The binder covers a largely hydrophobic surface of its target, a flavodoxin family protein from Anaerolineae. A short helical stretch rich in aromatic side chains forms the center, with several loops around it.

Target sequence: MNTIVIYDSLYGNTKVIAQAIAAGIPGEVKLIHVDTVSTNEIRAADLLIVGGPTHGGGPSDVMKAFLTTLDDTALTGKPAATFDTRLTWWWLRPFGYAAPKIAKHLEKKGGRPVGKAEGFFVTGGKGPLQAGEVERTATWAAEIVQLVEGAVTPVSANK

Starting design, a 79-residue minibinder: LEEELEEYKKEFGEEFFKQIRELKNDPDFLGNVDLDEVDFDEDVKVLMAAAKEEGIDMDEEKAKRLLRFILRVIEEFQQ

The predicted pose of the binder on its target:
């Protein structure tokens, strides 16, 4: 299984999370910034993981541009998981977060959602990451891999 | 706007006040909110649920006032 981890990061916090995801996934893992990724690299991957910081309740402009570039069938059936970095401020919740919106975009482009769109907390607008979030990243990455490897087996006989 | 902010400090605490101050200086947040996608009535419900999870007592009137204030901060930035 080969995995591509595509990320955007303004202050470095999301990059730290993306690096921890890549380190926690077995097999070939390509970690690449969203500005530099090609369609061929995405097509070649068995698992797509996409993440970025939450800006105003959604993905950054750079991430939005990437998502818009994908045509409507770009990911047909490709397993996709998403993550974001987000503030802990309870009153921001009505505005939403990047990872669920990225996941929705990828699904509209044919991606197959894997696991929950996951958020990792920063303590302020520029960071740092909340204590424990890097460790929690490894748990999430392992969960994603289990769900993808389990999906290779016919699911209709399970549950 | 400053007078309202002092009222909210008393009502929601020092941490909220500090967070609002930080937000007002965050063009990445303020500039990226899609005001056309805001569903005020649904967002009030979301805000009340979030407050409850934090142990904050918030009736609907209070939630509406808070949400209107936040949206006004965003609108003034985007103009």
């Amino acid at each position: 299984m080969n995995t591509i981890v595509i990320y955007d990061s303004l202050y470095g916090n999301t990059k730290v999370i993306a690096q921890a995801i890549a380190a926690g996934i077995p097999g070939e893992v390509k970690l690449i910034h969203v500005d530099t990724v090609s369609t061929n690299e995405i097509r070649a991957a068995d698992l797509l993981i996409v993440g970025g910081p939450t800006h105003g309740g959604g993905p950054s402009d750079v991430m939005k541009a990437f998502l818009t570039t994908l045509d409507d069938t770009a990911l047909t059936g490709k397993p996709a998981a998403t993550f974001d970095t987000r503030l802990t401020w309870w009153w921001l919740r009505p505005f939403g977060y990047a990872a669920p919106k990225i996941a929705k975009h990828l699904e509209k482009k044919g991606g197959r959602p894997v696991g929950k769109a996951e958020g990792f907390f920063v303590t302020g607008g520029k960071g740092p990451l909340q204590a424990g979030e890097v460790e929690r990243t490894a748990t999430w990455a392992a969960e994603i891999v289990q769900l993808v490897e389990g999906a290779v087996t016919p699911v209709s006989a399970n549950k | 706007l400053e007078e309202e902010l002092e009222e909210y400090k008393k009502e929601f605490g020092e941490e909220f006040f500090k967070q609002i101050r930080e937000l007002k200086n965050d063009p990445d947040f303020l500039g990226n909110v899609d005001l056309d996608e805001v569903d005020f009535d649904e967002d009030v419900k979301v805000l009340m649920a979030a407050a409850k999870e934090e142990g904050i007592d918030m009736d609907e009137e209070k939630a509406k006032r808070l949400l209107r204030f936040i949206l006004r901060v965003i609108e003034e930035f985007q103009q």

The central stretch runs from target W89 to F95, and the surrounding loops carry target Y11, H55, G56, G125 and K126. All structures and binding effects here are computed, and only experiments could confirm them. Each mutant is made from the incumbent, the best binder so far, and compared with it.

## Mutant 1: positions 33 and 53

The mutations are V to Q at loop position 33 and E to W at position 53 in helix 3. The valine packs against target G56 and F95, while the glutamate forms a salt bridge with target R93.

Predicted binding suffers greatly. Glutamine keeps only the G56 contact, tryptophan merely grazes R93, and binder D28 loses its hydrogen bond to target Y11. Lost hydrophobic packing, lost charge pairing or both could be responsible.

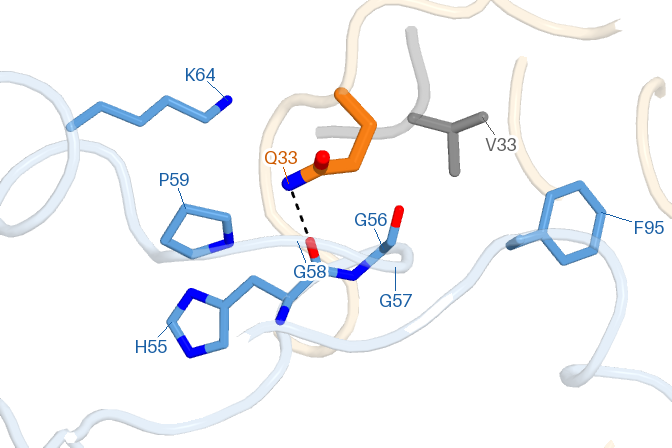
V to Q at position 33 near target G56 and F95, with the old side chain gray, the new one orange and target residues blue. Each close-up shows one of several predicted models, with close polar atoms joined by dashes; a bond that most other predictions lack is treated as absent in the text.

## Mutant 2: positions 19 and 54

Next come Q to E at position 19 in helix 2 and E to M at position 54 in helix 3. The glutamine lies against target W89 and W91, hydrogen bonding to the latter, and the glutamate rests on target W90.

The predicted binding is weaker than the incumbent's. The binder sits differently, with the new glutamate at target R93 and P94 and the methionine at target G56. A new salt bridge to R93 apparently cannot make up for the original arrangement.

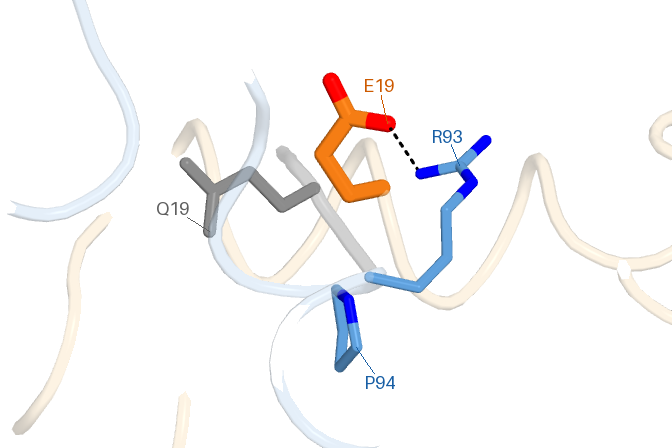
Q to E at position 19 near target R93 and P94, with the old binder superimposed on the new pose.

## Mutant 3: positions 50 and 58

This mutant combines A to D at position 50 in helix 3 with M to I at loop position 58. Both original residues touch target W90, and the alanine also meets target R93.

The pair destabilizes the modelled complex. The aspartate and binder E54 form salt bridges with R93, but neither mutated residue holds on to W90. Exposed charge pairs may be poor compensation for uncovering a tryptophan.

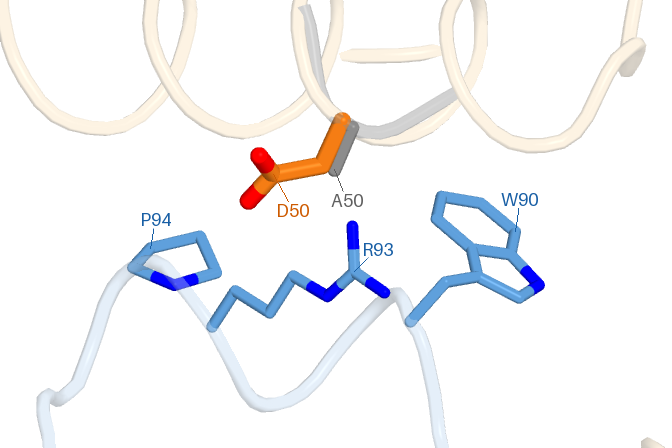
A to D at position 50 near target W90, R93 and P94.

## Mutant 4: positions 23 and 71

Here we make L to Y at position 23 in helix 2 and L to A at position 71 in helix 4. The leucines contact target W91 and F95, respectively.

With both in place, the binder is predicted to underperform the incumbent. Tyrosine reaches target W89, W91 and L92, while alanine falls short of F95. That gap may be the cost, though neighboring contacts also rearrange.

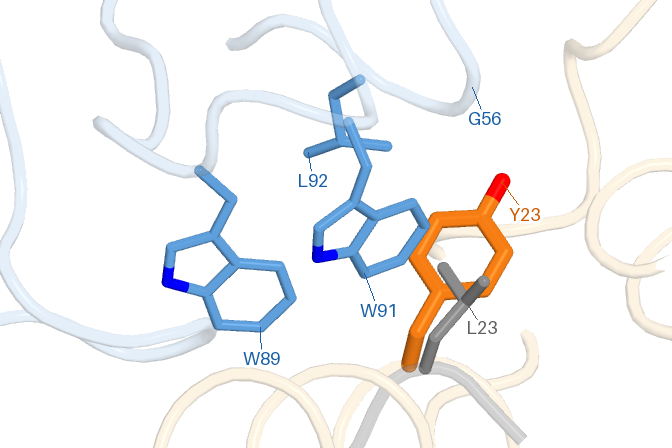
L to Y at position 23 near target W89, W91 and L92.

## Mutant 5: position 24

The mutation is K to R at position 24 in helix 2, where the lysine makes no lasting target contact.

Predicted binding is essentially unaffected. Arginine preserves the charge and likewise stays clear of the target. The incumbent stands, still the starting design.

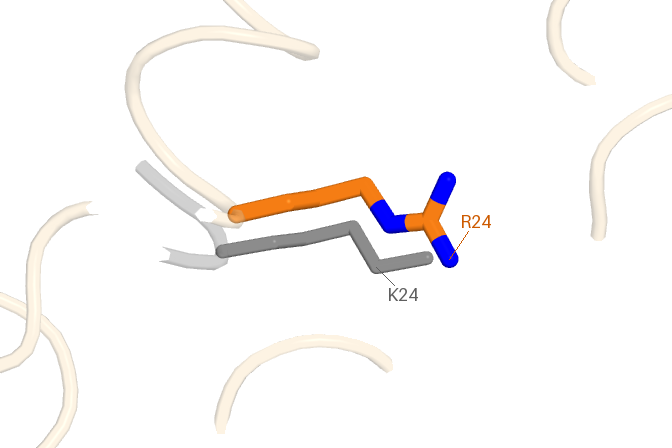
K to R at position 24, with no target residue close enough to draw.

## Mutant 6: position 28

With D to Q at loop position 28, we replace an aspartate that hydrogen bonds to target Y11.

The computed binding is about unchanged. Glutamine touches target L10 and H55 and hydrogen bonds to the histidine, perhaps an even exchange. The aspartate stays.

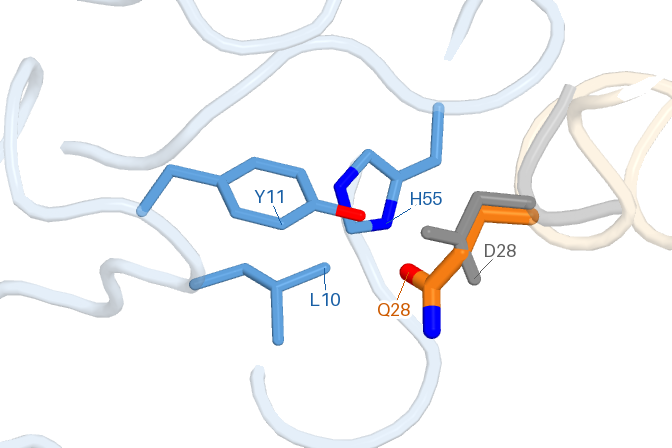
D to Q at position 28 near target L10, Y11 and H55.

## Mutant 7: positions 47 and 54

Both mutations fall in helix 3: L to D at position 47 and E to D at position 54. The leucine nestles among target W90, W91 and P94, and the glutamate touches W90.

The modelled complex is destabilized. Position 54 keeps its contact, but position 47 retains only P94. The likelier culprit is the latter mutation, since a carboxylate is costly to bury among hydrophobic rings.

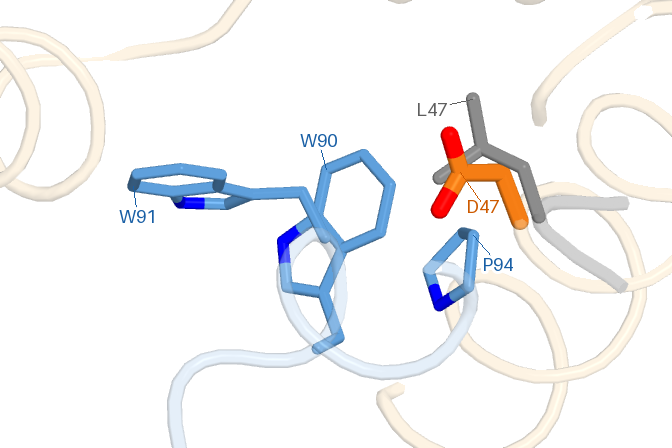
L to D at position 47 near target W90, W91 and P94.

## Mutant 8: positions 16 and 58

We pair F to A at position 16 in helix 2 with M to K at loop position 58. The phenylalanine lies against target W91 and the methionine against target W90.

This binder falls behind the incumbent in the prediction. Alanine hardly reaches W91, and lysine leaves W90. Binder E54 again pairs with target R93, which seemingly cannot offset the lost tryptophan packing.

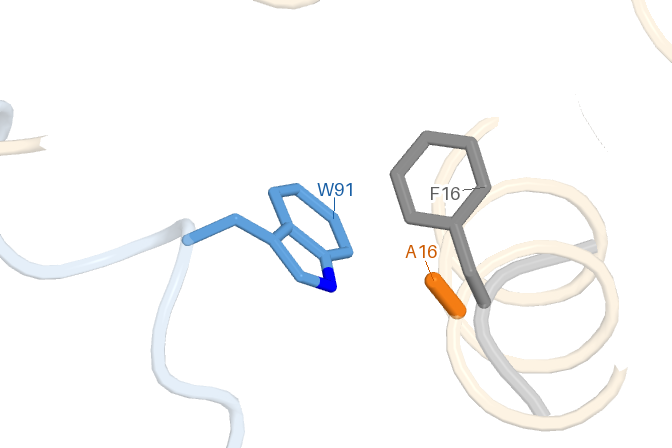
F to A at position 16 near target W91.

## Mutant 9: position 66

The mutation L to R at position 66 in helix 4 replaces a leucine that rests on target W90.

Predicted binding holds level. Arginine maintains the contact, plausibly because its long chain and flat charged tip can lie along an aromatic ring. Leucine is kept.

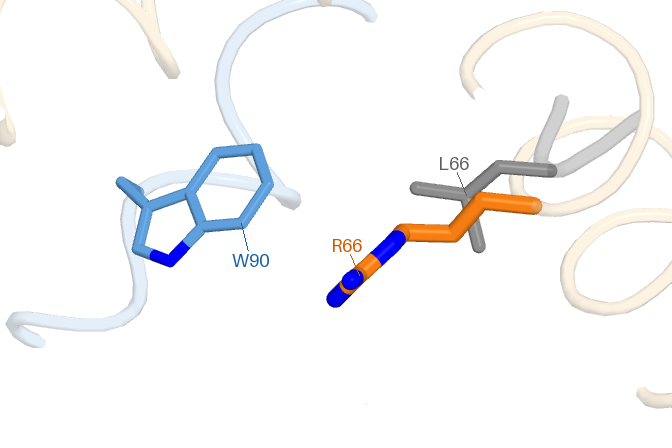
L to R at position 66 near target W90.

## Mutant 10: position 32

Now consider N to H at loop position 32, where the asparagine sits against target H55.

The predicted binding improves, and this mutant becomes the incumbent. Histidine itself only brushes target G56. However, binder D26 gains a salt bridge with target K126, and binder F29 shifts from G56 onto target L87 and W89. Binder L23 and D28 let go of target W91 and Y11, respectively. The benefit therefore seems indirect, arising from a repositioned loop.

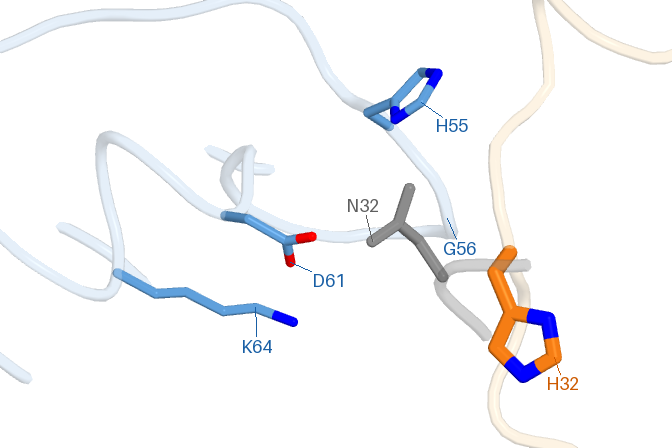
N to H at position 32 near target H55, G56, D61 and K64.

## Mutant 11: position 28

In the new incumbent, we make D to A at loop position 28. The aspartate now has a backbone hydrogen bond with target H55.

The mutation destabilizes the computed complex. Alanine only skims target L10 and H55, and the recent gains at binder D26 and F29 disappear. In this background, the aspartate may help hold the loop in its new arrangement.

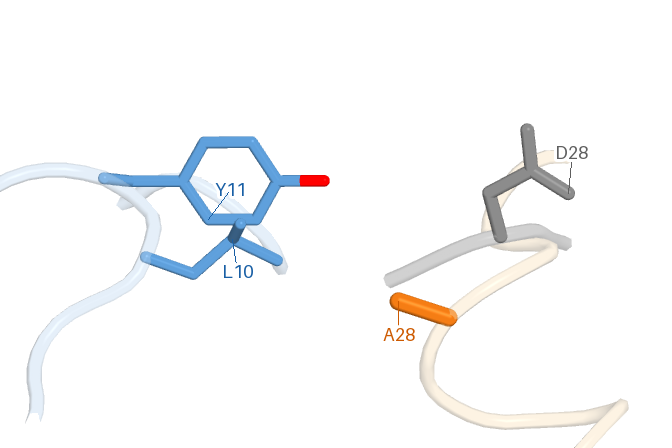
D to A at position 28 near target L10 and Y11.

## Mutant 12: positions 12 and 43

The mutations are F to L at position 12 in helix 1 and D to S at position 43 in helix 3. The phenylalanine has no consistent target contact, while the aspartate touches target P94.

The binder is predicted to outperform the incumbent, so both mutations carry forward. Leucine reaches target W90, serine largely withdraws from P94, and binder V38 settles on target F95. Fuller hydrophobic coverage is a plausible reason, but neither mutation can be credited alone.

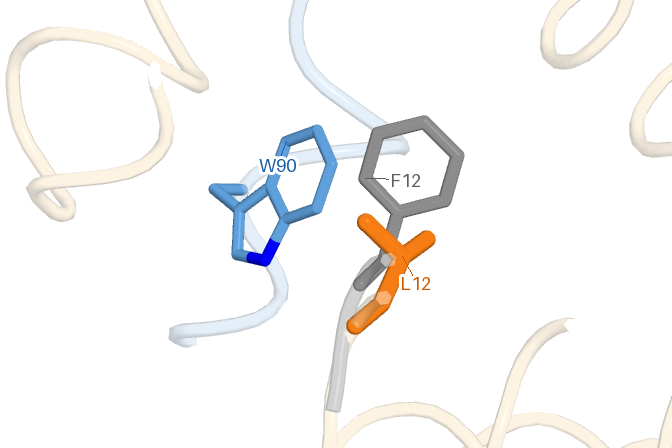
F to L at position 12 near target W90.

## Mutant 13: positions 28 and 46

We combine D to A at loop position 28 with V to T at position 46 in helix 3. The aspartate now only grazes target Y11 and H55, and the valine packs against target R93 and P94.

Predicted binding is about the same, and neither mutation is adopted. Alanine remains marginal, while threonine, similar in shape to valine, preserves its contacts.

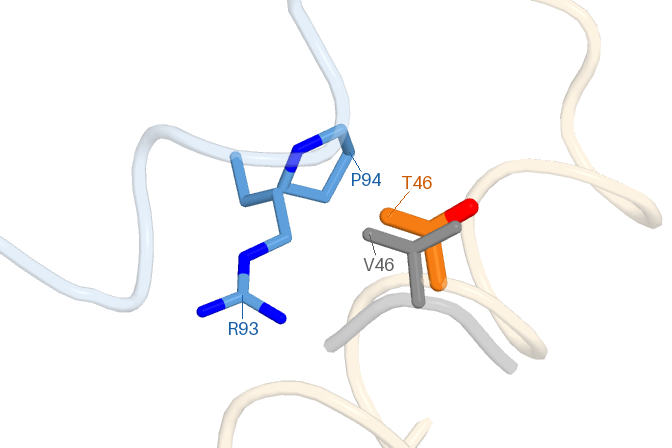
V to T at position 46 near target R93 and P94.

## Mutant 14: position 28

Here D to A at position 28 is made alone, replacing the aspartate at the fringe of target Y11 and H55.

The computed binding is again unchanged, so the incumbent stays. Alanine is just as peripheral. The same mutation hurt in mutant 11, suggesting that its cost depends on whether this position is engaged with the target.

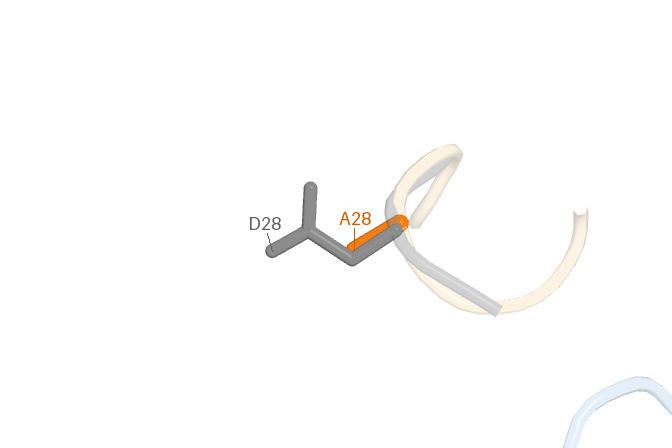
D to A at position 28, with no target residue close enough to draw.

## Mutant 15: position 19

The mutation Q to Y at position 19 in helix 2 replaces the glutamine that lies against target W89 and W91 and hydrogen bonds to W91.

The modelled complex is strongly destabilized. Tyrosine touches both tryptophans but lacks the hydrogen bond. Binder I20 leaves W91, and binder E22 loses both W89 and its hydrogen bond to the target G125 backbone. Taken with mutant 2, this suggests that glutamine's size and neutral amide help seat helix 2.

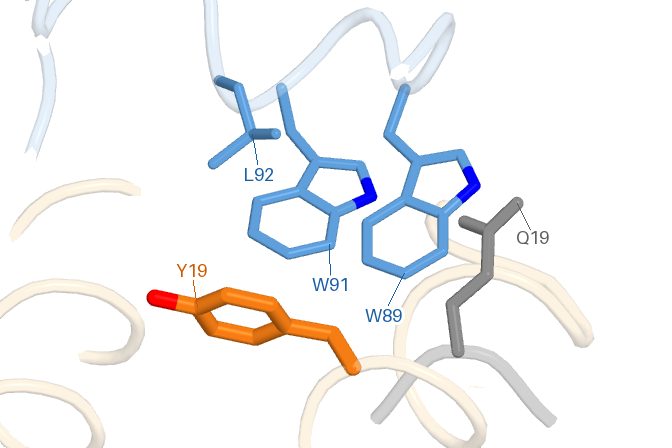
Q to Y at position 19 near target W89, W91 and L92.

## Mutant 16: position 66

With L to Q at position 66 in helix 4, we revisit the leucine on target W90.

The binder is predicted to underperform the incumbent. Glutamine loses the contact that arginine kept in an earlier background, so covering W90 appears to matter more here than being strictly nonpolar.

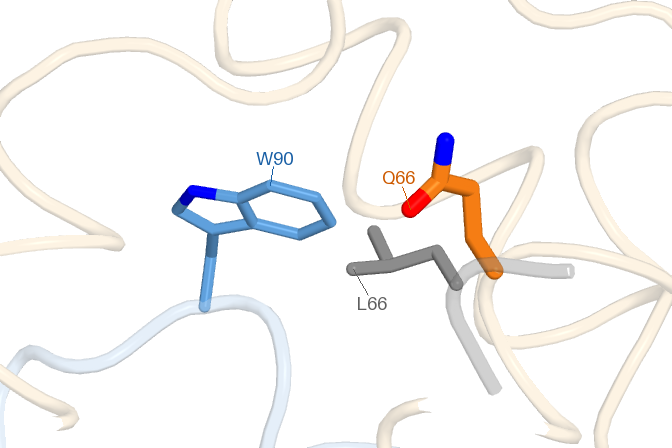
L to Q at position 66 near target W90.

## What the target wants

The best design is mutant 12, with predicted binding far better than the start and a confidently modelled interface. It carries F to L at position 12, N to H at position 32 and D to S at position 43.

Final sequence: LEEELEEYKKELGEEFFKQIRELKNDPDFLGHVDLDEVDFDESVKVLMAAAKEEGIDMDEEKAKRLLRFILRVIEEFQQ

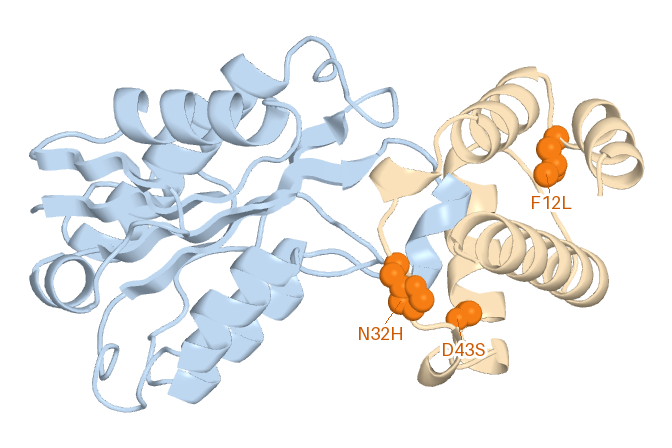
The final complex, with the target pale blue, the binder pale orange and side chains that differ from the start as orange spheres.

The predictions favor close, mostly hydrophobic packing around the target's aromatic side chains. Binder L12, L47, A50 and L66 cover target W90; binder F16, I20, L47 and I70 meet target W91; and binder V33, V38, I70, L71 and I74 surround target F95. Much of the evidence comes from paired mutations, so individual contributions are uncertain.

Among polar residues, the predictions favor glutamine at binder position 19, and histidine at 32, apparently for its effect on the loop. The best design also pairs acidic side chains at 26 and 53 with target K126 and R93. Positions 24 and 46 tolerate conservative changes, while tolerance at 28 depends on the background.

The predictions argue against a bulky ring at position 19, against shortened or polar side chains that lose touch with the aromatic patch, and against trading tryptophan packing for extra salt bridges.